Student: The target is phospholipase A2 from Reduviidae: MMDLMNACAHLPNPNFKQPNLARQSNPLVLEGTYWCGAGDIALNYFDLGPDTKVDRCCRTHDLCPKKVRSGTTDYSVKNPSPIVTWSHCDCDTRFYNCLKETKNSIADVMGKIYFNILQPNCLVGDGKELKAVANTKEY

The starting minibinder is: SIIENYLSFLKKNDFKEDFSKSFFLIFSFIIKFLLSSNDFFSSSDFGFSSSDFIKPMKKGKNEEEQFDFLKKVLKKIIAAQ

Structure prediction before any mutation:
Amino acid sequence: MMDLMNACAHLPNPNFKQPNLARQSNPLVLEGTYWCGAGDIALNYFDLGPDTKVDRCCRTHDLCPKKVRSGTTDYSVKNPSPIVTWSHCDCDTRFYNCLKETKNSIADVMGKIYFNILQPNCLVGDGKELKAVANTKEY
Amino acid sequence: SIIENYLSFLKKNDFKEDFSKSFFLIFSFIIKFLLSSNDFFSSSDFGFSSSDFIKPMKKGKNEEEQFDFLKKVLKKIIAAQ
């Protein structure tokens, strides 16, 4: 639900033209990307940074349908982290593989940040209640 | 904690103070992330603010000066461990 709403908010609207919109800065989004970090600075769903292959990986991960955002409770899971979102383990696995397949130094930066340093828990299950587990991936 | 994970990451890489672009990007991101969280420390504990990282990265400041600053920040974080 949250990912669908985020995707819908970024969908282009044919009645609006956005050719020269000023992009907001976000220090928690990796330079060269619009989707890699805490939140995003993309103007719409199709808006990708110069590191396009890596940014596609991050966009897909950001749009994971099953997440428990920092400081919130969802799927009967309480996330006490003040800044780190937990995503479904399938989304994290897809993210890991996507980054590795790019064979790109910026992807490796993002992979090391996410999997080796931040190490968020991930969510398991396929119903309305999920369970948080430790993420064991090492990039 | 994120600080402990970062220190473990550095140890696995032989605690290198490598000034490669990849090292700089990882370090800069982690420091900005920690400063914005307020969960692990306040910027006043280390004598800097999140804007100290944003300005040098975005304004094309002298890269050597930026690395010297980040190296000092890293040493303070390690010493606080």
């Amino acid at each position: 639900m949250m990912d669908l709403m985020n995707a819908c908010a970024h969908l282009p609207n044919p009645n609006f033209k956005q050719p020269n919109l000023a992009r907001q800065s976000n220090p928690l989004v990796l330079e060269g990307t619009y989707w890699c970090g805490a939140g995003d600075i993309a103007l719409n769903y199709f808006d990708l940074g110069p590191d396009t292959k890596v940014d596609r990986c991050c966009r897909t991960h950001d749009l994971c349908p099953k997440k428990v955002r920092s400081g919130t409770t969802d799927y009967s899971v309480k996330n006490p982290s003040p800044i780190v979102t937990w995503s479904h383990c399938d989304c994290d696995t897809r993210f890991y593989n996507c980054l590795k397949e790019t064979k790109n130094s910026i992807a490796d930066v993002m992979g090391k940040i996410y999997f080796n340093i931040l190490q968020p828990n991930c969510l398991v299950g396929d119903g309305k209640e999920l369970k948080a587990v430790a993420n064991t991936k090492e990039y | 904690s994120i600080i402990e994970n970062y220190l473990s990451f550095l140890k696995k890489n032989d605690f290198k103070e490598d000034f490669s672009k990849s090292f700089f990007l990882i370090f800069s991101f982690i420091i900005k992330f920690l400063l914005s969280s307020n969960d692990f420390f306040s910027s006043s504990d280390f004598g800097f603010s999140s804007s100290d990282f944003i300005k040098p990265m975005k304004k094309g400041k002298n890269e050597e000066e930026q690395f010297d600053f980040l190296k000092k920040v890293l040493k303070k974080i390690i010493a606080a461990q």

All structures and binding effects here are computed rather than measured, and may be mistaken.

Are L25F, F29L and F33M likely to make the binder stickier? In its second helix, L25 touches target V109, F29 touches target L28, G37 and I113, and F33 touches target L28, I83, V84 and L118.

Tutor: No, likely far less sticky, with no reliable pose. Reshaping three hydrophobic contacts together may spoil the fit. The starting design remains the incumbent.

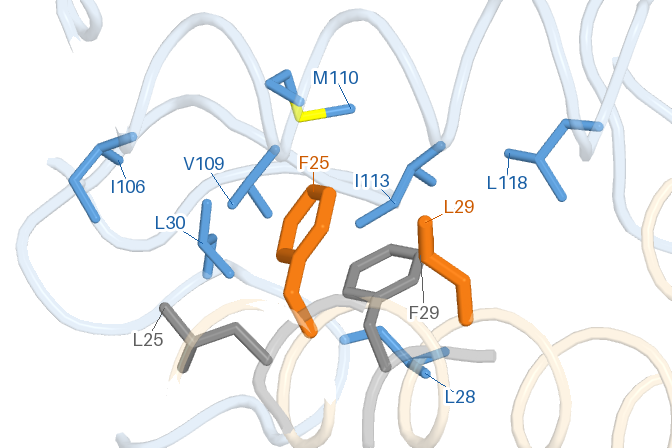
L25F and F29L overlaid on the incumbent's pose near target L28, V109 and I113, with old side chains gray, new ones orange and target residues blue. In every panel, a dashed line is a polar contact in that particular model; the text counts only contacts that most of the models share.

Student: Is K32M with S36V predicted to be an improvement? K32 rests against target P27, while S36 grazes target L28 and I83.

Tutor: No, a large step backward, without a settled placement. Losing the positive charge might matter, but the swaps cannot be separated.

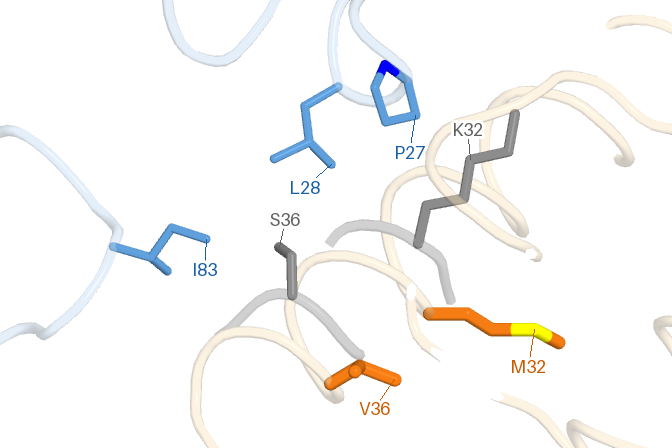
K32M and S36V overlaid on the incumbent's pose near target P27, L28 and I83.

Student: Is the I2N, F9Q, F29Y variant expected to bind worse? In the first helix, I2 meets target L118 and F9 meets target K112, N116 and I117. F29 still touches target L28, G37 and I113.

Tutor: Yes, much worse, and its position is uncertain. All three swaps add polar groups at largely greasy contacts, where shedding water could be costly.

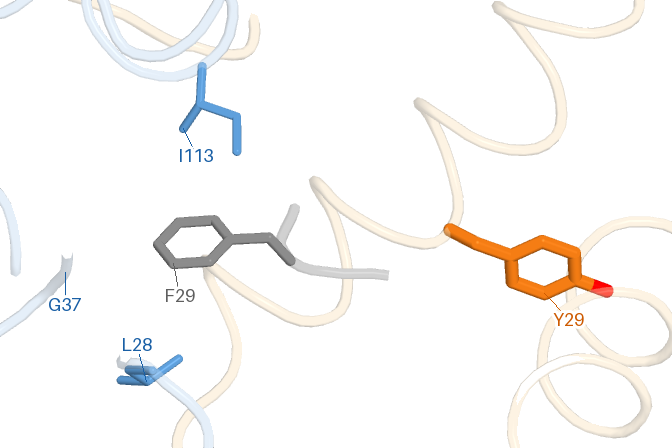
F29Y overlaid on the incumbent's pose near target L28, G37 and I113.

Student: Does Y6F with K32R bind less well in the predictions? Y6 lies against target I117, and K32 against target P27.

Tutor: No, it is predicted to bind better and becomes the incumbent. F6 keeps its contact. R32 keeps its own, adding a hydrogen bond to the target's P27 backbone and a salt bridge to target E31. Arginine's long, branched donor group plausibly helps, though Y6F may contribute.

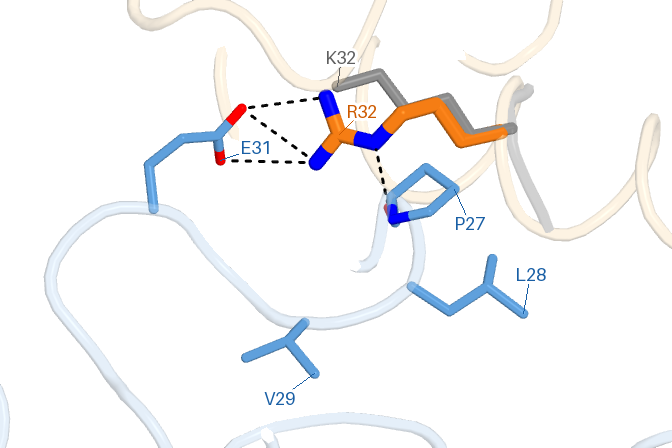
K32R beside target P27 and E31.

Student: Is predicted binding enhanced by F23D, F29L and I30A? F23 has no lasting target contact, F29 now touches target L28, V29, L30, G37 and I113, and I30 touches target I117.

Tutor: Yes, enhanced, so all three carry forward. D23 makes no steady contact, L29 retains target L28, L30 and I113, and A30 retains target I117. Binder N5 gains target Q119. Smaller side chains may let the helix settle more comfortably.

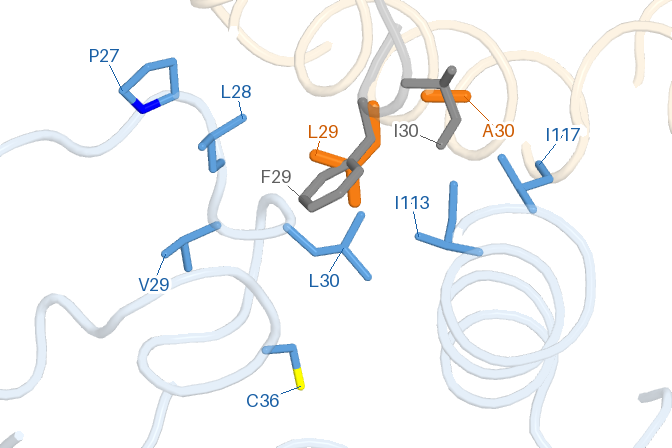
F29L and I30A near target L28, L30, I113 and I117.

Student: Do N5Y, F6Y and R32E enhance modelled binding? N5 touches target I117 and Q119, hydrogen-bonding to the former's backbone. F6 touches target I117, and R32 bonds to the target's P27 backbone.

Tutor: No, they sharply reduce it, leaving no dependable pose. Both hydrogen bonds are at risk, and glutamate could repel target E31.

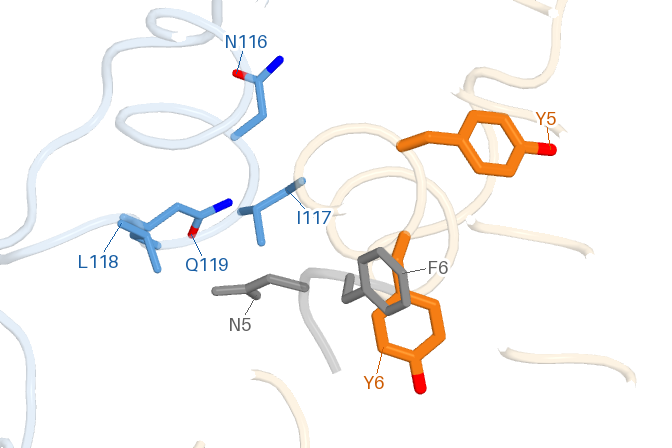
N5Y and F6Y overlaid on the incumbent's pose near target I117 and Q119.

Student: Are N5Q, F33M and M57H likely to make it stickier? N5 holds target I117 and Q119, F33 touches target L28, A38, I83 and L118, and M57 just brushes target E31.

Tutor: No, likely much less sticky, with no convincing docking. Glutamine may overshoot asparagine's hydrogen bond, or flexible methionine may fit poorly.

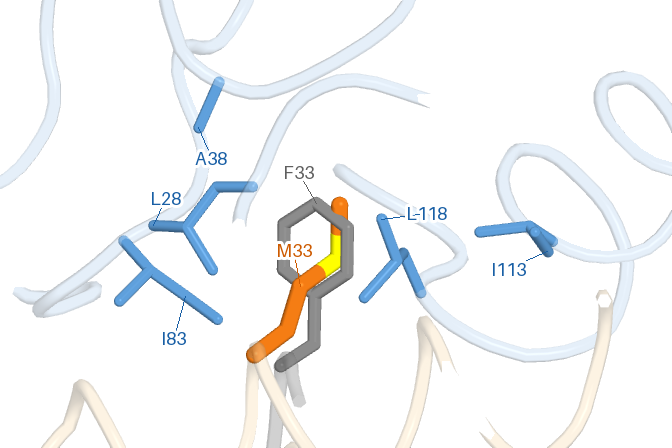
F33M near target L28, I83 and L118.

Student: Is S50L a predicted improvement? This fourth-helix serine makes no consistent target contact.

Tutor: Yes, an improvement, and the new incumbent. L50 reaches target P27, probably covering more of its nonpolar ring.

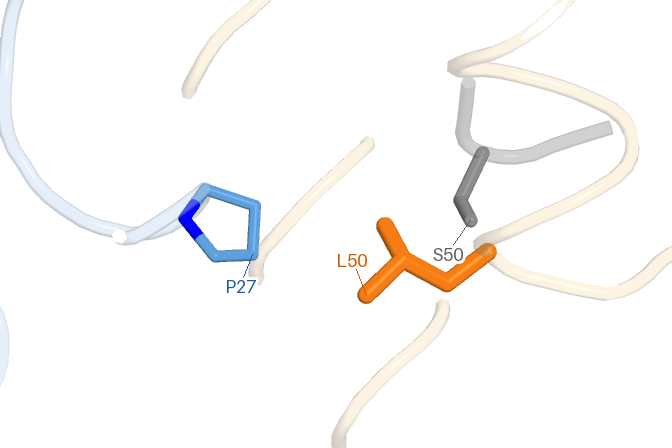
S50L beside target P27.

Student: Is the L29K, R32I, L50F variant expected to bind worse? L29 touches target L28, L30 and I113. R32 and L50 both touch target P27, with R32 also bonding to its backbone and to target E31.

Tutor: Yes, far worse. K29 takes over both polar links, I32 touches target P27 and L28, and F50 stays on target P27. Apparently, supplying those links from elsewhere is insufficient, though any of the swaps could be responsible.

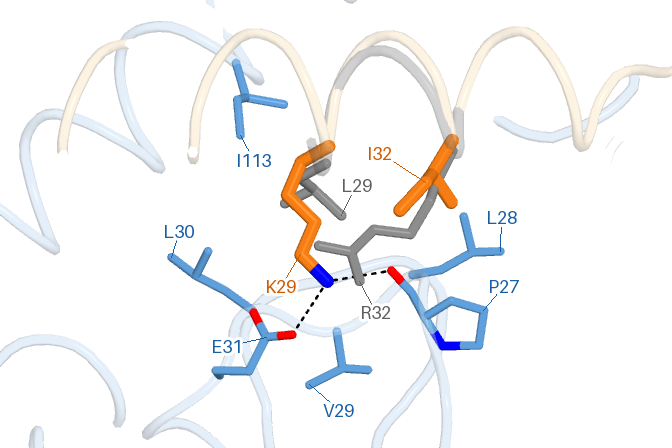
L29K and R32I near target P27, L28 and E31.

Student: Does the I2M, I26Y, R32V variant bind less well in the model? I2 meets target L118, I26 meets target V109, K112 and I113, and R32 links to target P27 and E31.

Tutor: Yes, far less well, and no clear binding arrangement emerges. Valine cannot make arginine's polar bonds, and tyrosine may crowd the target helix.

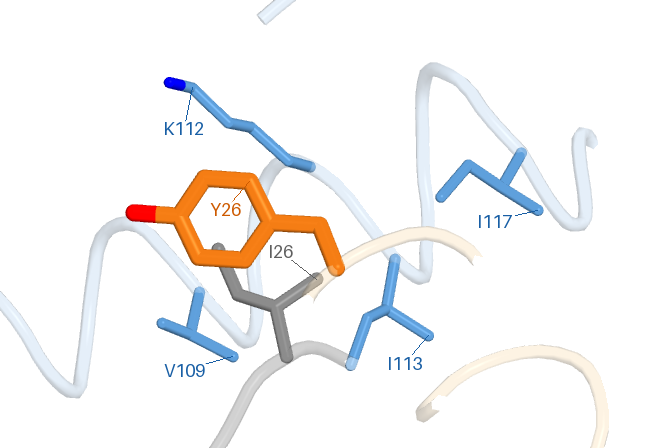
I26Y overlaid on the incumbent's pose near target V109, K112 and I113.

Student: Is predicted binding enhanced by L29F alone? L29 sits against target L28, L30 and I113.

Tutor: No, essentially unaltered, so leucine stays. F29 keeps those contacts and adds target V29. The site seems to accept either size, suggesting that F29L did not drive the earlier gain.

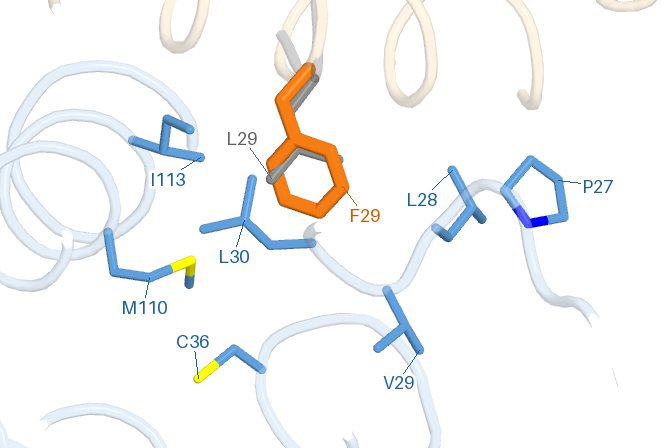
L29F near target L28, V29, L30 and I113.

Student: Does L29Q, replacing that same leucine, enhance modelled binding?

Tutor: No, it is about unchanged, and the incumbent stands. Q29 keeps target L30 and I113 and hydrogen-bonds to the target's P27 backbone. Binder R32 loses its salt bridge and its packing on target P27, so the new bond may be compensating.

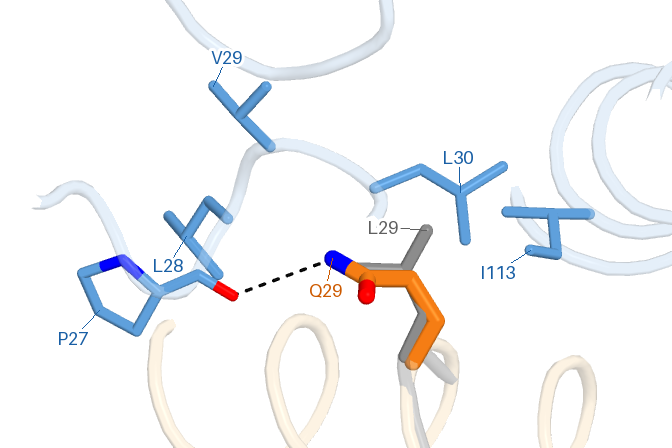
L29Q near target P27, L30 and I113.

Student: Is A30I likely to make the binder stickier? A30 touches only target I117.

Tutor: No, likely less sticky. I30 reaches target I113, I117 and L118, but binder N5 loses target Q119 and binder S36 loses target I83. The extra bulk may shift the binder, which suggests that I30A helped earlier.

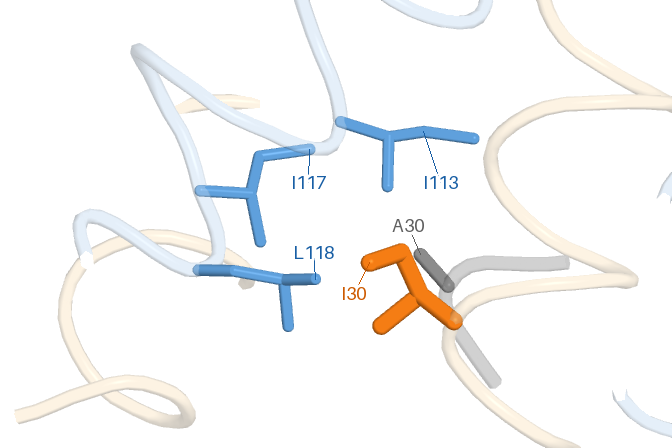
A30I near target I113, I117 and L118.

Student: Is R32Q a predicted improvement? R32 lies on target P27, bonds to its backbone and pairs with target E31.

Tutor: No, a big step backward. Q32 still touches target P27 but makes neither polar link. This lone swap points to arginine's reach and charge. The salt bridge alone may not explain it, since the L29Q variant does without one.

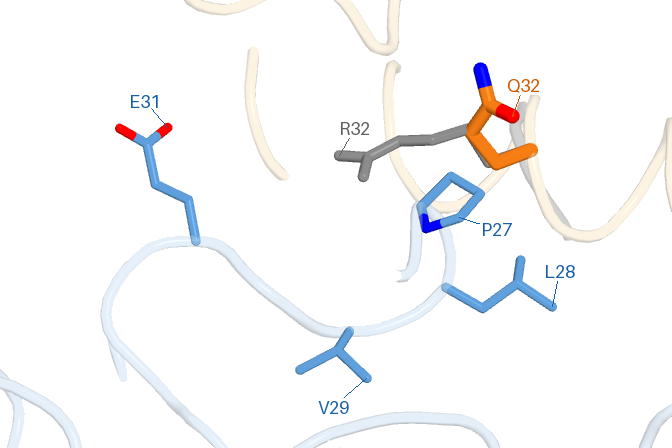
R32Q beside target P27 and E31.

Student: Is N13A with F33I expected to bind worse? N13 has no stable target contact, while F33 touches target L28, G37, A38, I83 and L118.

Tutor: No, about equally, and neither is kept. A13 makes no steady contact either, and I33 retains only target I83 and L118. Binder F40 gains target P82 and I83, perhaps offsetting that and other losses, including binder K12's salt bridge to target E138.

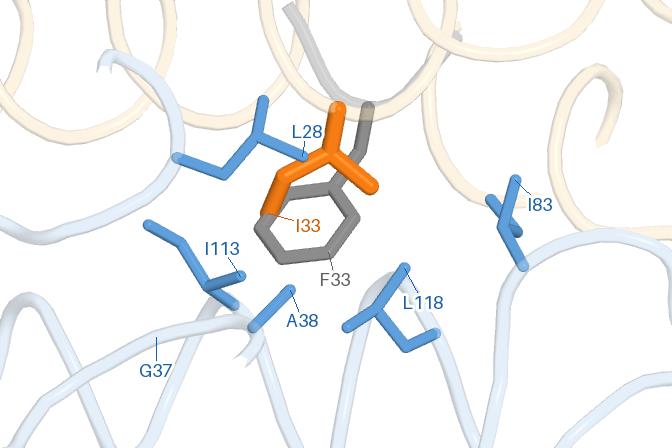
F33I near target L28, I83 and L118.

Student: Does F33I with F69Y bind less well in the predictions? F33 has those same partners, and F69, in the fifth helix, has no regular target contact.

Tutor: No, it is predicted to bind about as well, and the incumbent stays. Y69 remains uninvolved, I33 again keeps target I83 and L118, and binder F40 again reaches target P82 and I83. The interface seems able to adjust around isoleucine.

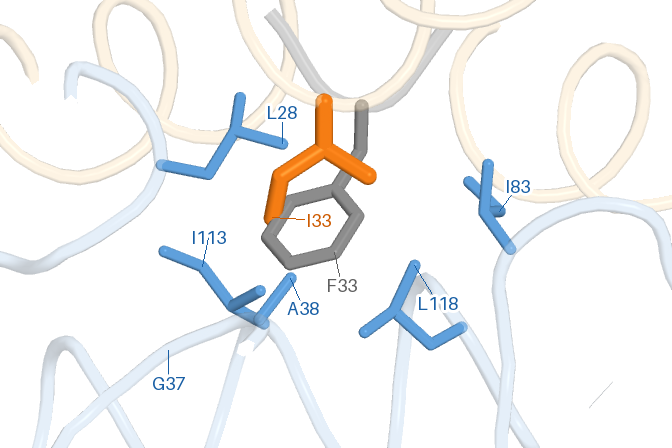
F33I near target G37, A38, I83 and L118.

Student: Which design is best overall?

Tutor: The one carrying Y6F, F23D, F29L, I30A, K32R and S50L. It has a confidently modelled interface and is predicted to bind far better than the start: SIIENFLSFLKKNDFKEDFSKSDFLIFSLAIRFLLSSNDFFSSSDFGFSLSDFIKPMKKGKNEEEQFDFLKKVLKKIIAAQ

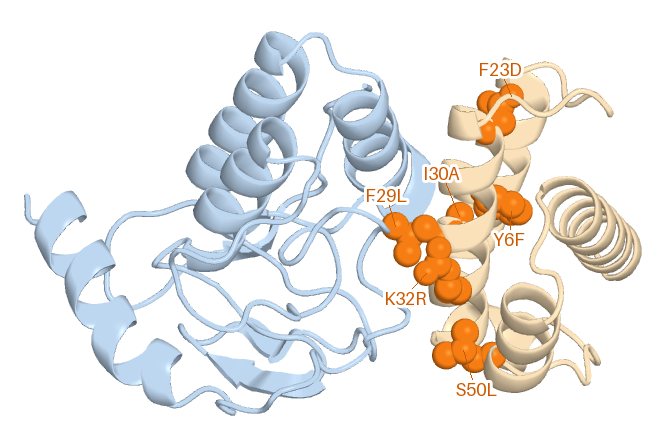
The final complex, with the target pale blue, the binder pale orange and changed side chains as orange spheres.

Student: What does this target want from a binder?

Tutor: The predictions favor a mostly hydrophobic face with a few well-placed polar groups. Binder I2, F6, F9, L25 and I26 cover the target stretch from V109 to L118. N5 hydrogen-bonds to target I117 and Q119, and K12 pairs with target E138, although none of these positions is tested alone.

The clearest preferences are arginine at binder position 32, facing target P27 and E31, small alanine at 30 against target I117, and leucine at 50, joining binder I54 on target P27. Binder position 29 accepts leucine, phenylalanine or glutamine. Position 33 accepts phenylalanine or isoleucine against target I83 and L118.

The predictions argue against replacing R32 or enlarging A30 to isoleucine. Variants with methionine at 33, a replaced N5 or several newly polar contact residues also fare badly, though always with multiple swaps. Extra contacts alone do not ensure better predicted binding.